# Substitutions in a minibinder designed against Cas2

The target is the CRISPR-associated endoribonuclease Cas2 from Bacillota, or possibly one domain of it. The site is a β-sheet face and its adjoining loops, where hydrophobic side chains lie among charged ones. Structures and the effects of sequence changes are all computed, not measured.

Target sequence: MFVIVAYDVSSSRGTKIMKICRKYLHHVQKSVFEGTITEAKLKQLQRELKNTLIPDLDKVSIYCLDSIKYASKIQIGAVEDMDIFL

Starting binder, 94 residues: GKSKDEAAEELLELIMEKLPPEERGSIASKLVALVFNPDVSSDEIIAAIDSGDPEAGKKLINSAGNVSDEEAAKIASVIMNRLSADDLKKIFAN

The two are predicted to dock like this:
């Protein structure tokens, strides 16, 4: 599936989140990454992000384009959910 | 106003509606990057859309990602030809 990761984290954690994302995805600019990833690798990425960010302060949004008809969002931090918004 | 997440979701809805699956990823990532780029204002994006100038769109896409001039021009052309200017302006307006 193709994913876009956008994060809004404090500067103190920004480098750590960037290094995590770089293991799985390609850097687009600033706090945005993109690429094709397997579901297993996406779950691994989510676990690493959860272990690093502070849920009350940090937010990571993962937009998944994995179907002809649907896009979905995974949010880590602040409020965690998955939305289908088509 | 509208959050960056809300703008990104609206962009992705528009992209999923208007573009075939094989074109979505690269265009989606560059437009989402514009939403999250603190160095580009919504006014600059709206002005580029209103100008109808392919060069203005190309420059914004270049600033949003690591793309060649040729790829930026191609992406800007797809955006101008396939996505509604009115819908894009609503998305980028705060």
């Amino acid at each position: 599936m193709f994913v876009i990761v956008a994060y809004d984290v404090s500067s103190s954690r920004g480098t750590k989140i960037m290094k995590i994302c770089r293991k799985y995805l390609h850097h687009v600019q600033k706090s945005v990454f993109e690429g094709t990833i397997t579901e297993a690798k996406l779950k691994q990425l989510q676990r690493e992000l959860k272990n690093t960010l502070i849920p009350d302060l940090d937010k990571v949004s993962i937009y998944c384009l994995d179907s002809i008809k649907y896009a979905s969002k995974i949010q880590i931090g602040a409020v965690e959910d998955m939305d289908i918004f088509l | 106003g509208k959050s960056k997440d809300e703008a990104a979701e609206e962009l992705l809805e528009l992209i999923m509606e208007k573009l075939p699956p094989e074109e979505r990823g690269s265009i989606a990532s560059k437009l989402v990057a514009l939403v999250f780029n603190p160095d580009v204002s919504s006014d600059e994006i709206i002005a580029a859309i209103d100008s109808g100038d392919p060069e203005a769109g190309k420059k914004l896409i270049n600033s949003a990602g690591n793309v060649s001039d040729e790829e930026a021009a191609k992406i800007a052309s797809v955006i101008m030809n396939r996505l509604s200017a009115d819908d894009l302006k609503k998305i980028f307006a705060n």

The binder meets the site mainly through two helices. On helix 1, D5 and E9 form salt bridges with target K59 and K73, A8 and L12 rest against target Y63, and M16 lies along target L65, K69 and Y70. Helix 2 covers target I4 and A6 and pairs with target E34. Each candidate is made from and compared with the current lead, initially the starting binder.

Candidate 1. P38W and N66F are predicted to weaken binding. Binder F66 gains contact with target Q29, but W38 loses the proline's contact with target K30. Binder A33 also loses its hydrogen bond to target Q29, and binder K30 its salt bridge to target E34, which may outweigh the gain.

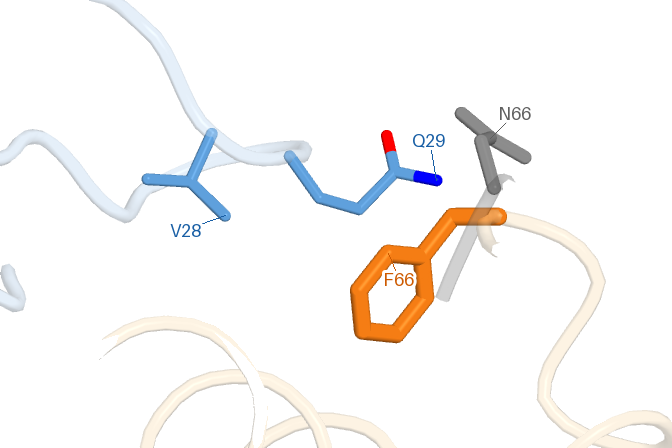
N66F near target V28 and Q29, with the old binder laid onto the new pose (old side chain gray, new orange, target blue). Only one of the repeated predictions is pictured each time, with dashes for its possible hydrogen bonds; a bond that most other predictions lack is treated as absent in the text.

Candidate 2. With E13S, S29G and P38S, predicted affinity decreases. Binder S29 sits against target I4 and hydrogen-bonds to target E34, whereas glycine has no hydroxyl to offer and tends to destabilize helices. The two new serines only graze the target.

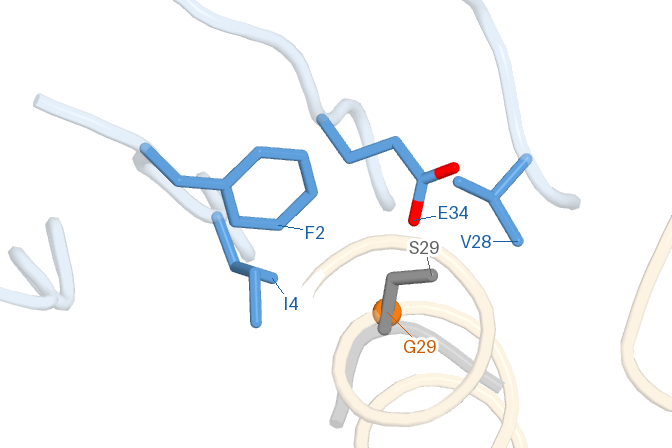
S29G with target F2, I4, V28 and E34.

Candidate 3. P21Y, S29M and A33E are predicted to impair binding severely, and no reliable complex is modelled. Two small binder residues at the interface, S29 by target E34 and A33 by target Q29, give way to longer ones, so crowding is a possible cause.

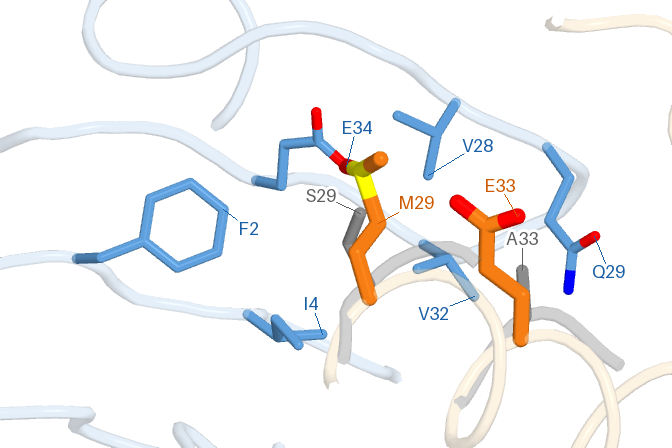
S29M and A33E with target I4, V28, Q29, V32 and E34.

Candidate 4. L12G, M16I and R24L are predicted to diminish binding greatly, leaving the binder's placement uncertain. Glycine removes the side chain covering target Y63, isoleucine has less reach than methionine toward the target loop, and leucine cannot replace the arginine's hydrogen bond to the backbone of target I68.

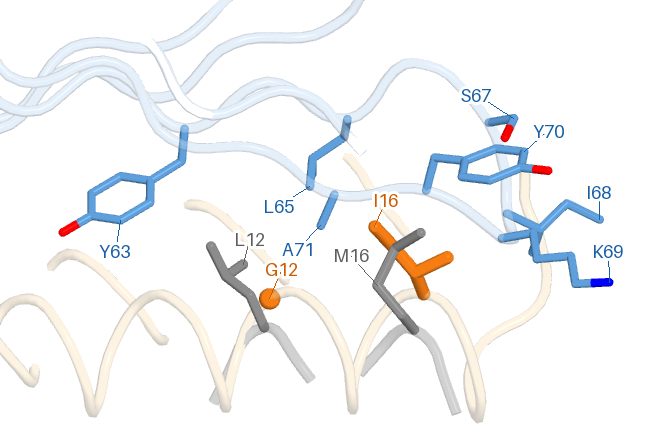
M16I and L12G with target Y63, L65, K69 and Y70.

Candidate 5. Predicted affinity decreases sharply with E9D and L12E, again without a dependable model of the complex. Aspartate shortens the binder's reach toward target K73, while glutamate puts a charge where leucine meets target Y63. Burying that charge would probably be costly.

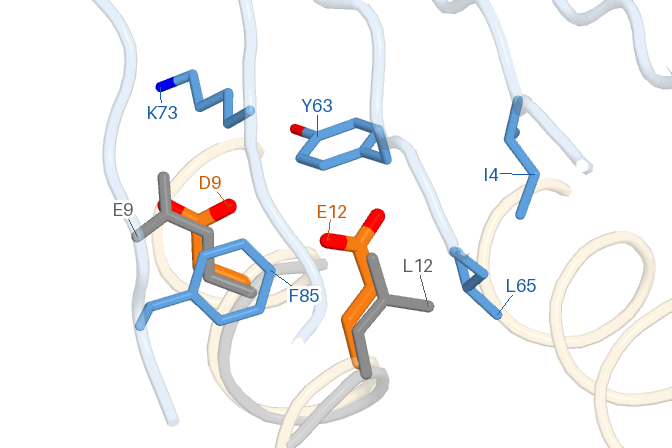
L12E and E9D, laid onto the earlier pose, with target Y63, L65 and K73.

Candidate 6. F36Y and P38N are predicted to improve binding. Binder Y36 keeps the phenylalanine's contact with target A6 and adds target V32, while N38 gives up contact with target K30. Fuller coverage of the sheet may explain the gain, although neither substitution is tested alone. This candidate becomes the current lead.

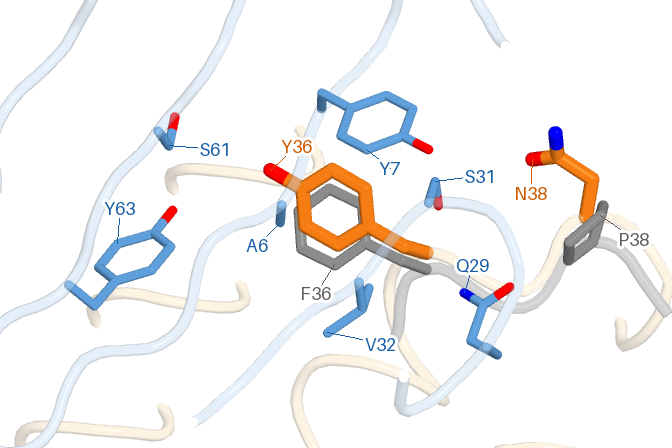
F36Y and P38N with target A6, Q29, V32 and Y63.

Candidate 7. A28L and V32Y are predicted to weaken binding greatly, and the binder has no well-defined position. In the current lead, binder V32 already touches target I4, and binder A28 is close to target I4 and L65. Larger side chains may hold helix 2 away from the sheet.

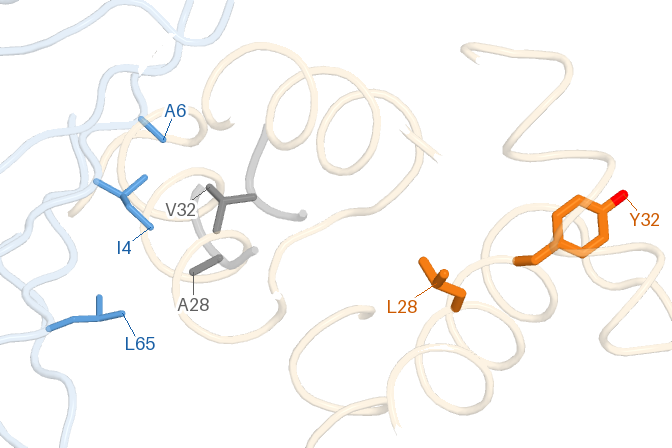
V32Y and A28L, laid onto the earlier pose, with target I4, A6 and L65.

Candidate 8. K4S, R24K and Y36Q produce a large decrease in predicted affinity and no trustworthy complex. Binder K4 has no lasting target contact, so the other positions are likelier causes. Glutamine removes the ring over target A6 and V32, and lysine may not reproduce the arginine's bond to target I68.

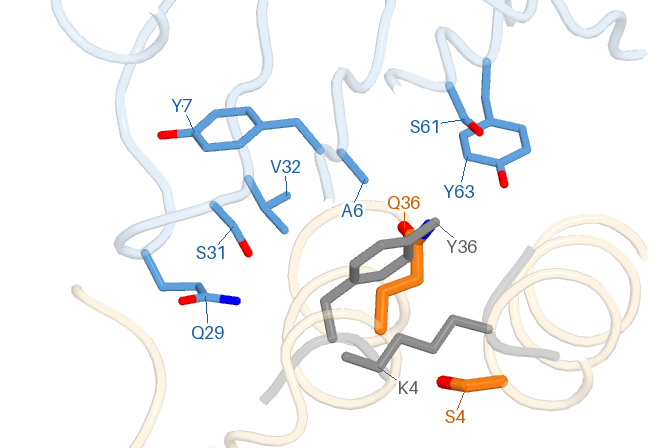
Y36Q and K4S, laid onto the earlier pose, with target A6, V32 and Y63.

Candidate 9. D5N and N37E are predicted to diminish binding. Binder N5 hydrogen-bonds to target S61, Y63 and K73, but being neutral it loses the salt bridges to target K59 and K73. Binder E37 adds backbone hydrogen bonds to target K30 and S31. The net loss suggests that the charge at position 5 matters more than these additions.

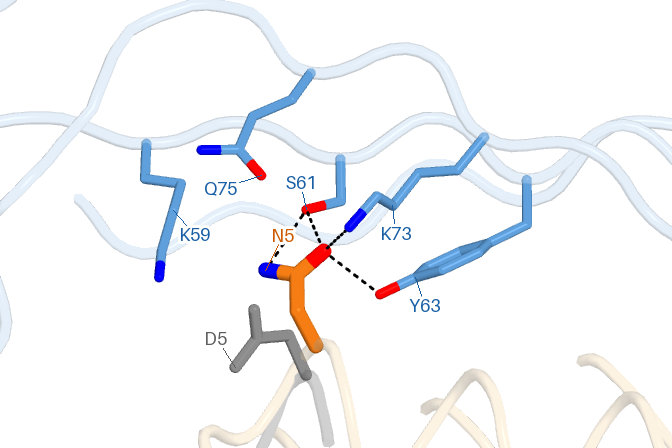
D5N with target K59, S61, Y63 and K73.

Candidate 10. Combining D5G, K30Y and A33L is predicted to impair binding heavily, and the model cannot place the binder reliably. The substitutions remove the charges paired with target K59, K73 and E34 and add bulk beside target Q29. Their separate effects are unresolved.

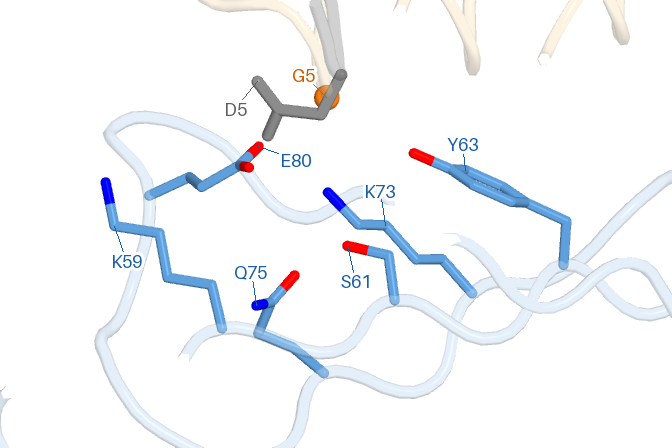
D5G with target K59, S61, Y63 and K73.

Candidate 11. With M16E and K30Y, predicted affinity decreases steeply. Binder E16 hydrogen-bonds to the backbone of target A71 but loses contact with target L65 and K69. Binder Y30 still touches target V28 yet cannot form a salt bridge with target E34, and binder R24 loses its bond to target I68. One new hydrogen bond appears insufficient compensation.

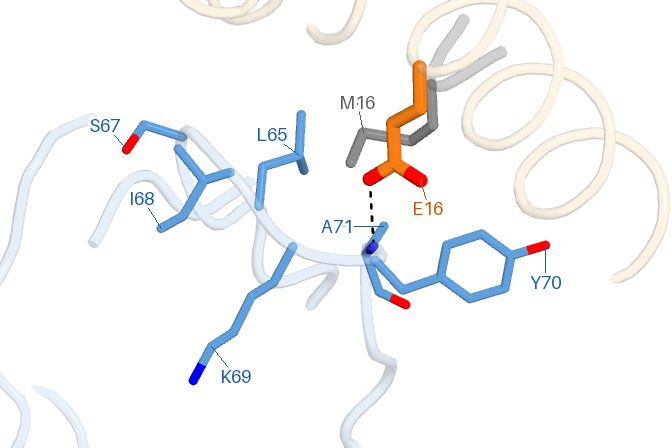
M16E with target L65, K69, Y70 and A71.

Candidate 12. A28Y and Y36L are predicted to diminish binding substantially, with no convincing arrangement of the two proteins. A ring enters the possibly tight space near target I4 and L65, while another is removed from target A6 and V32. Either change could unseat helix 2.

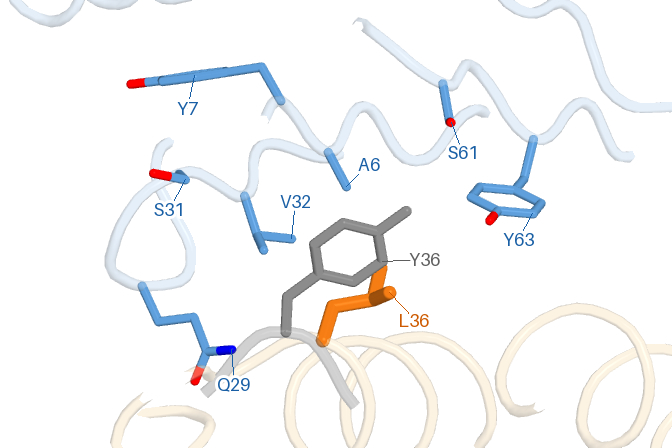
Y36L with target A6, V32 and Y63.

Candidate 13. M16Y, N66L and D86E are predicted to strengthen binding. Binder Y16 keeps the methionine's contacts, adds target I68, and hydrogen-bonds to the backbone of target S67 and Y70. Binder L66 settles against target H27 and V28, which asparagine only brushes, and binder P21 now meets target I68. Binder E86 makes no stable target contact, so positions 16 and 66 are the likelier contributors. This candidate becomes the current lead.

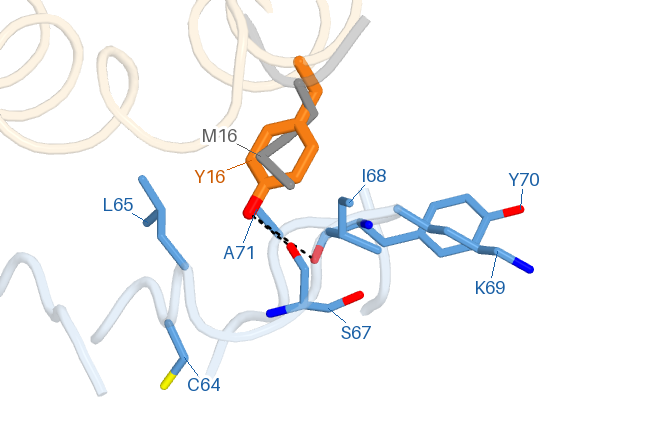
M16Y with target L65, S67, I68, K69, Y70 and A71.

Candidate 14. D5P and E13R are predicted to weaken binding markedly. Proline loses the salt bridges to target K59 and K73 and may distort helix 1, while binder R13 finds no consistent partner. Binder Y16 also loses its bond to target S67, although binder Y36 gains one to target Y63.

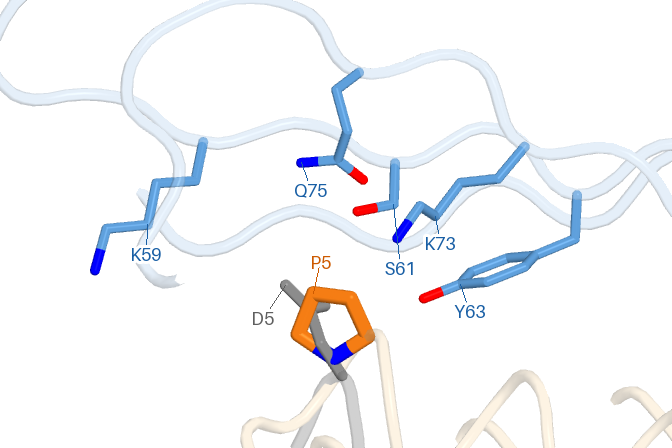
D5P with target K59, S61, Y63 and K73.

Candidate 15. Predicted affinity decreases greatly with E9I, K30L and D39S. Each removes a salt bridge: binder E9 to target K73, binder K30 to target E34, and binder D39 to target K30. Binder I9 still touches target L86, but hydrophobic contact apparently cannot replace this charge pairing.

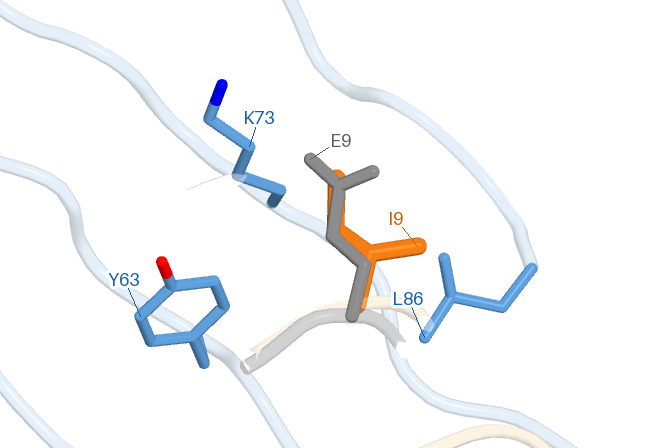
E9I with target Y63, K73 and L86.

Candidate 16. E9Q, A28G and L66K are predicted to impair binding. Binder Q9 touches target K73 without the charge needed for a salt bridge. Binder G28 no longer reaches target L65, and K66 loses most of the leucine's contact with target H27 and V28. Each loss may contribute.

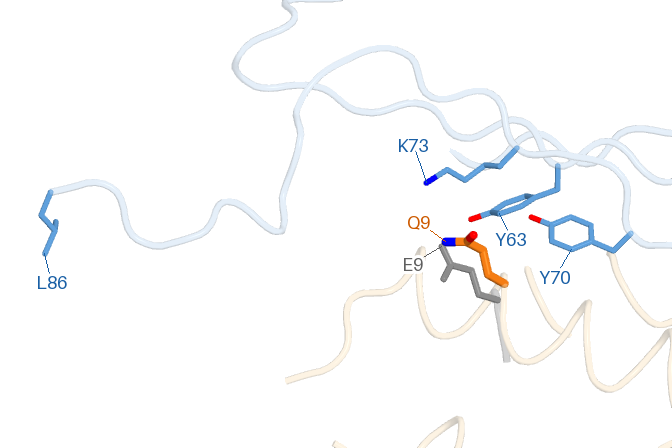
E9Q with target Y63, Y70, K73 and L86.

Candidate 17. G25W, S29R and K30M cause a large decrease in predicted affinity. Binder W25 covers target F2, I4, E34 and L65, and binder R29 takes over the salt bridge to target E34 as M30 loses contact. These gains do not explain the outcome. Binder R29 lacks the serine's contact with target I4, and binder Y16 loses target S67 and I68, so added bulk may shift the fit.

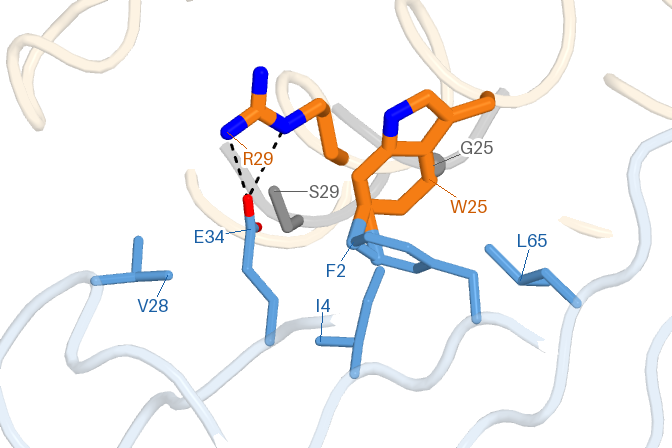
S29R and G25W with target F2, I4, E34 and L65.

Candidate 18. E13D, R24F and K30R are predicted to weaken binding greatly. Binder F24 cannot donate the hydrogen bond to the backbone of target I68, and binder Y16 and P21 also lose contact with that residue. Binder R30 forms no salt bridge with target E34 despite its charge, suggesting that geometry matters too. Position 13 still makes no lasting contact.

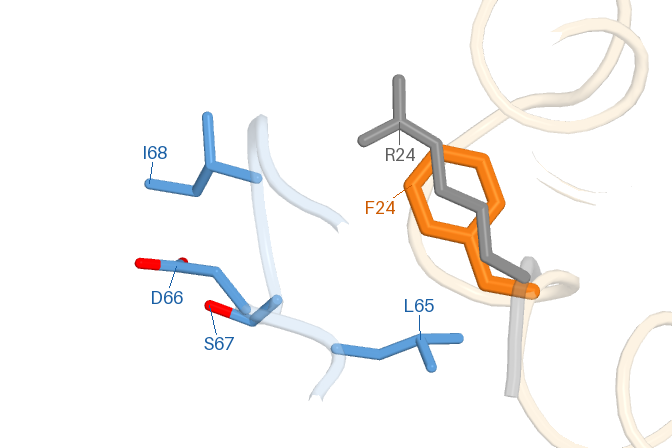
R24F with target L65, D66, S67 and I68.

Candidate 19. R24Y, K30W and L60S are predicted to diminish binding sharply. Binder Y24 merely skims target D66 and S67, losing the bond to target I68, and binder W30 forfeits the salt bridge to target E34. Binder position 60 has no stable target contact, though serine there could loosen the binder's own fold.

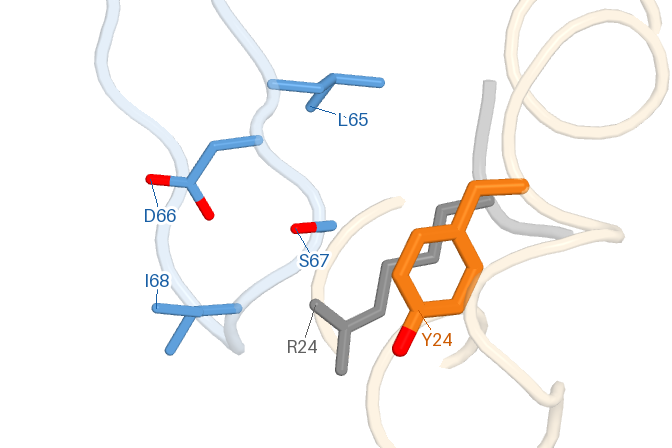
R24Y with target L65, D66, S67 and I68.

Candidate 13 is the best design overall. It carries M16Y, F36Y, P38N, N66L and D86E, has a confidently modelled interface, and is predicted to bind more strongly than the starting binder.

Final binder: GKSKDEAAEELLELIYEKLPPEERGSIASKLVALVYNNDVSSDEIIAAIDSGDPEAGKKLINSAGLVSDEEAAKIASVIMNRLSAEDLKKIFAN

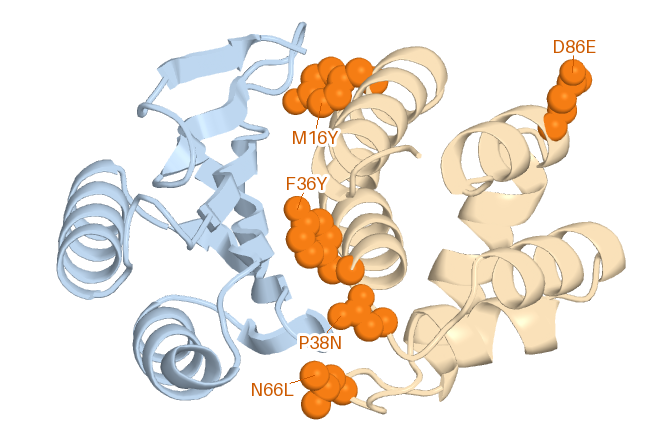
The final complex, with the target pale blue, the binder pale orange and the side chains that differ from the start as orange spheres.

Because every candidate combines substitutions, preferences at single positions remain inferences. The predictions favor a hydrophobic center, with binder L12 against target Y63, L65, A71 and L86, binder V32 on target I4, and binder Y36 over target A6 and V32. At the edges they favor binder Y16, which offers the target's S67–A71 loop both a ring and hydrogen bonds, and binder L66 against target H27 and V28.

They also favor keeping the polar pairings: acidic binder D5 and E9 facing target K59 and K73, binder S29 and K30 facing target E34, binder D39 facing target K30, and binder R24 bonded to the backbone of target I68. Binder positions 25, 28, 29 and 33 appear best kept small. The predictions disfavor acidic residues at binder positions 12 and 16, extra bulk where helix 2 lies close to the sheet, and neutral replacements for the paired charges, even when new contacts form elsewhere.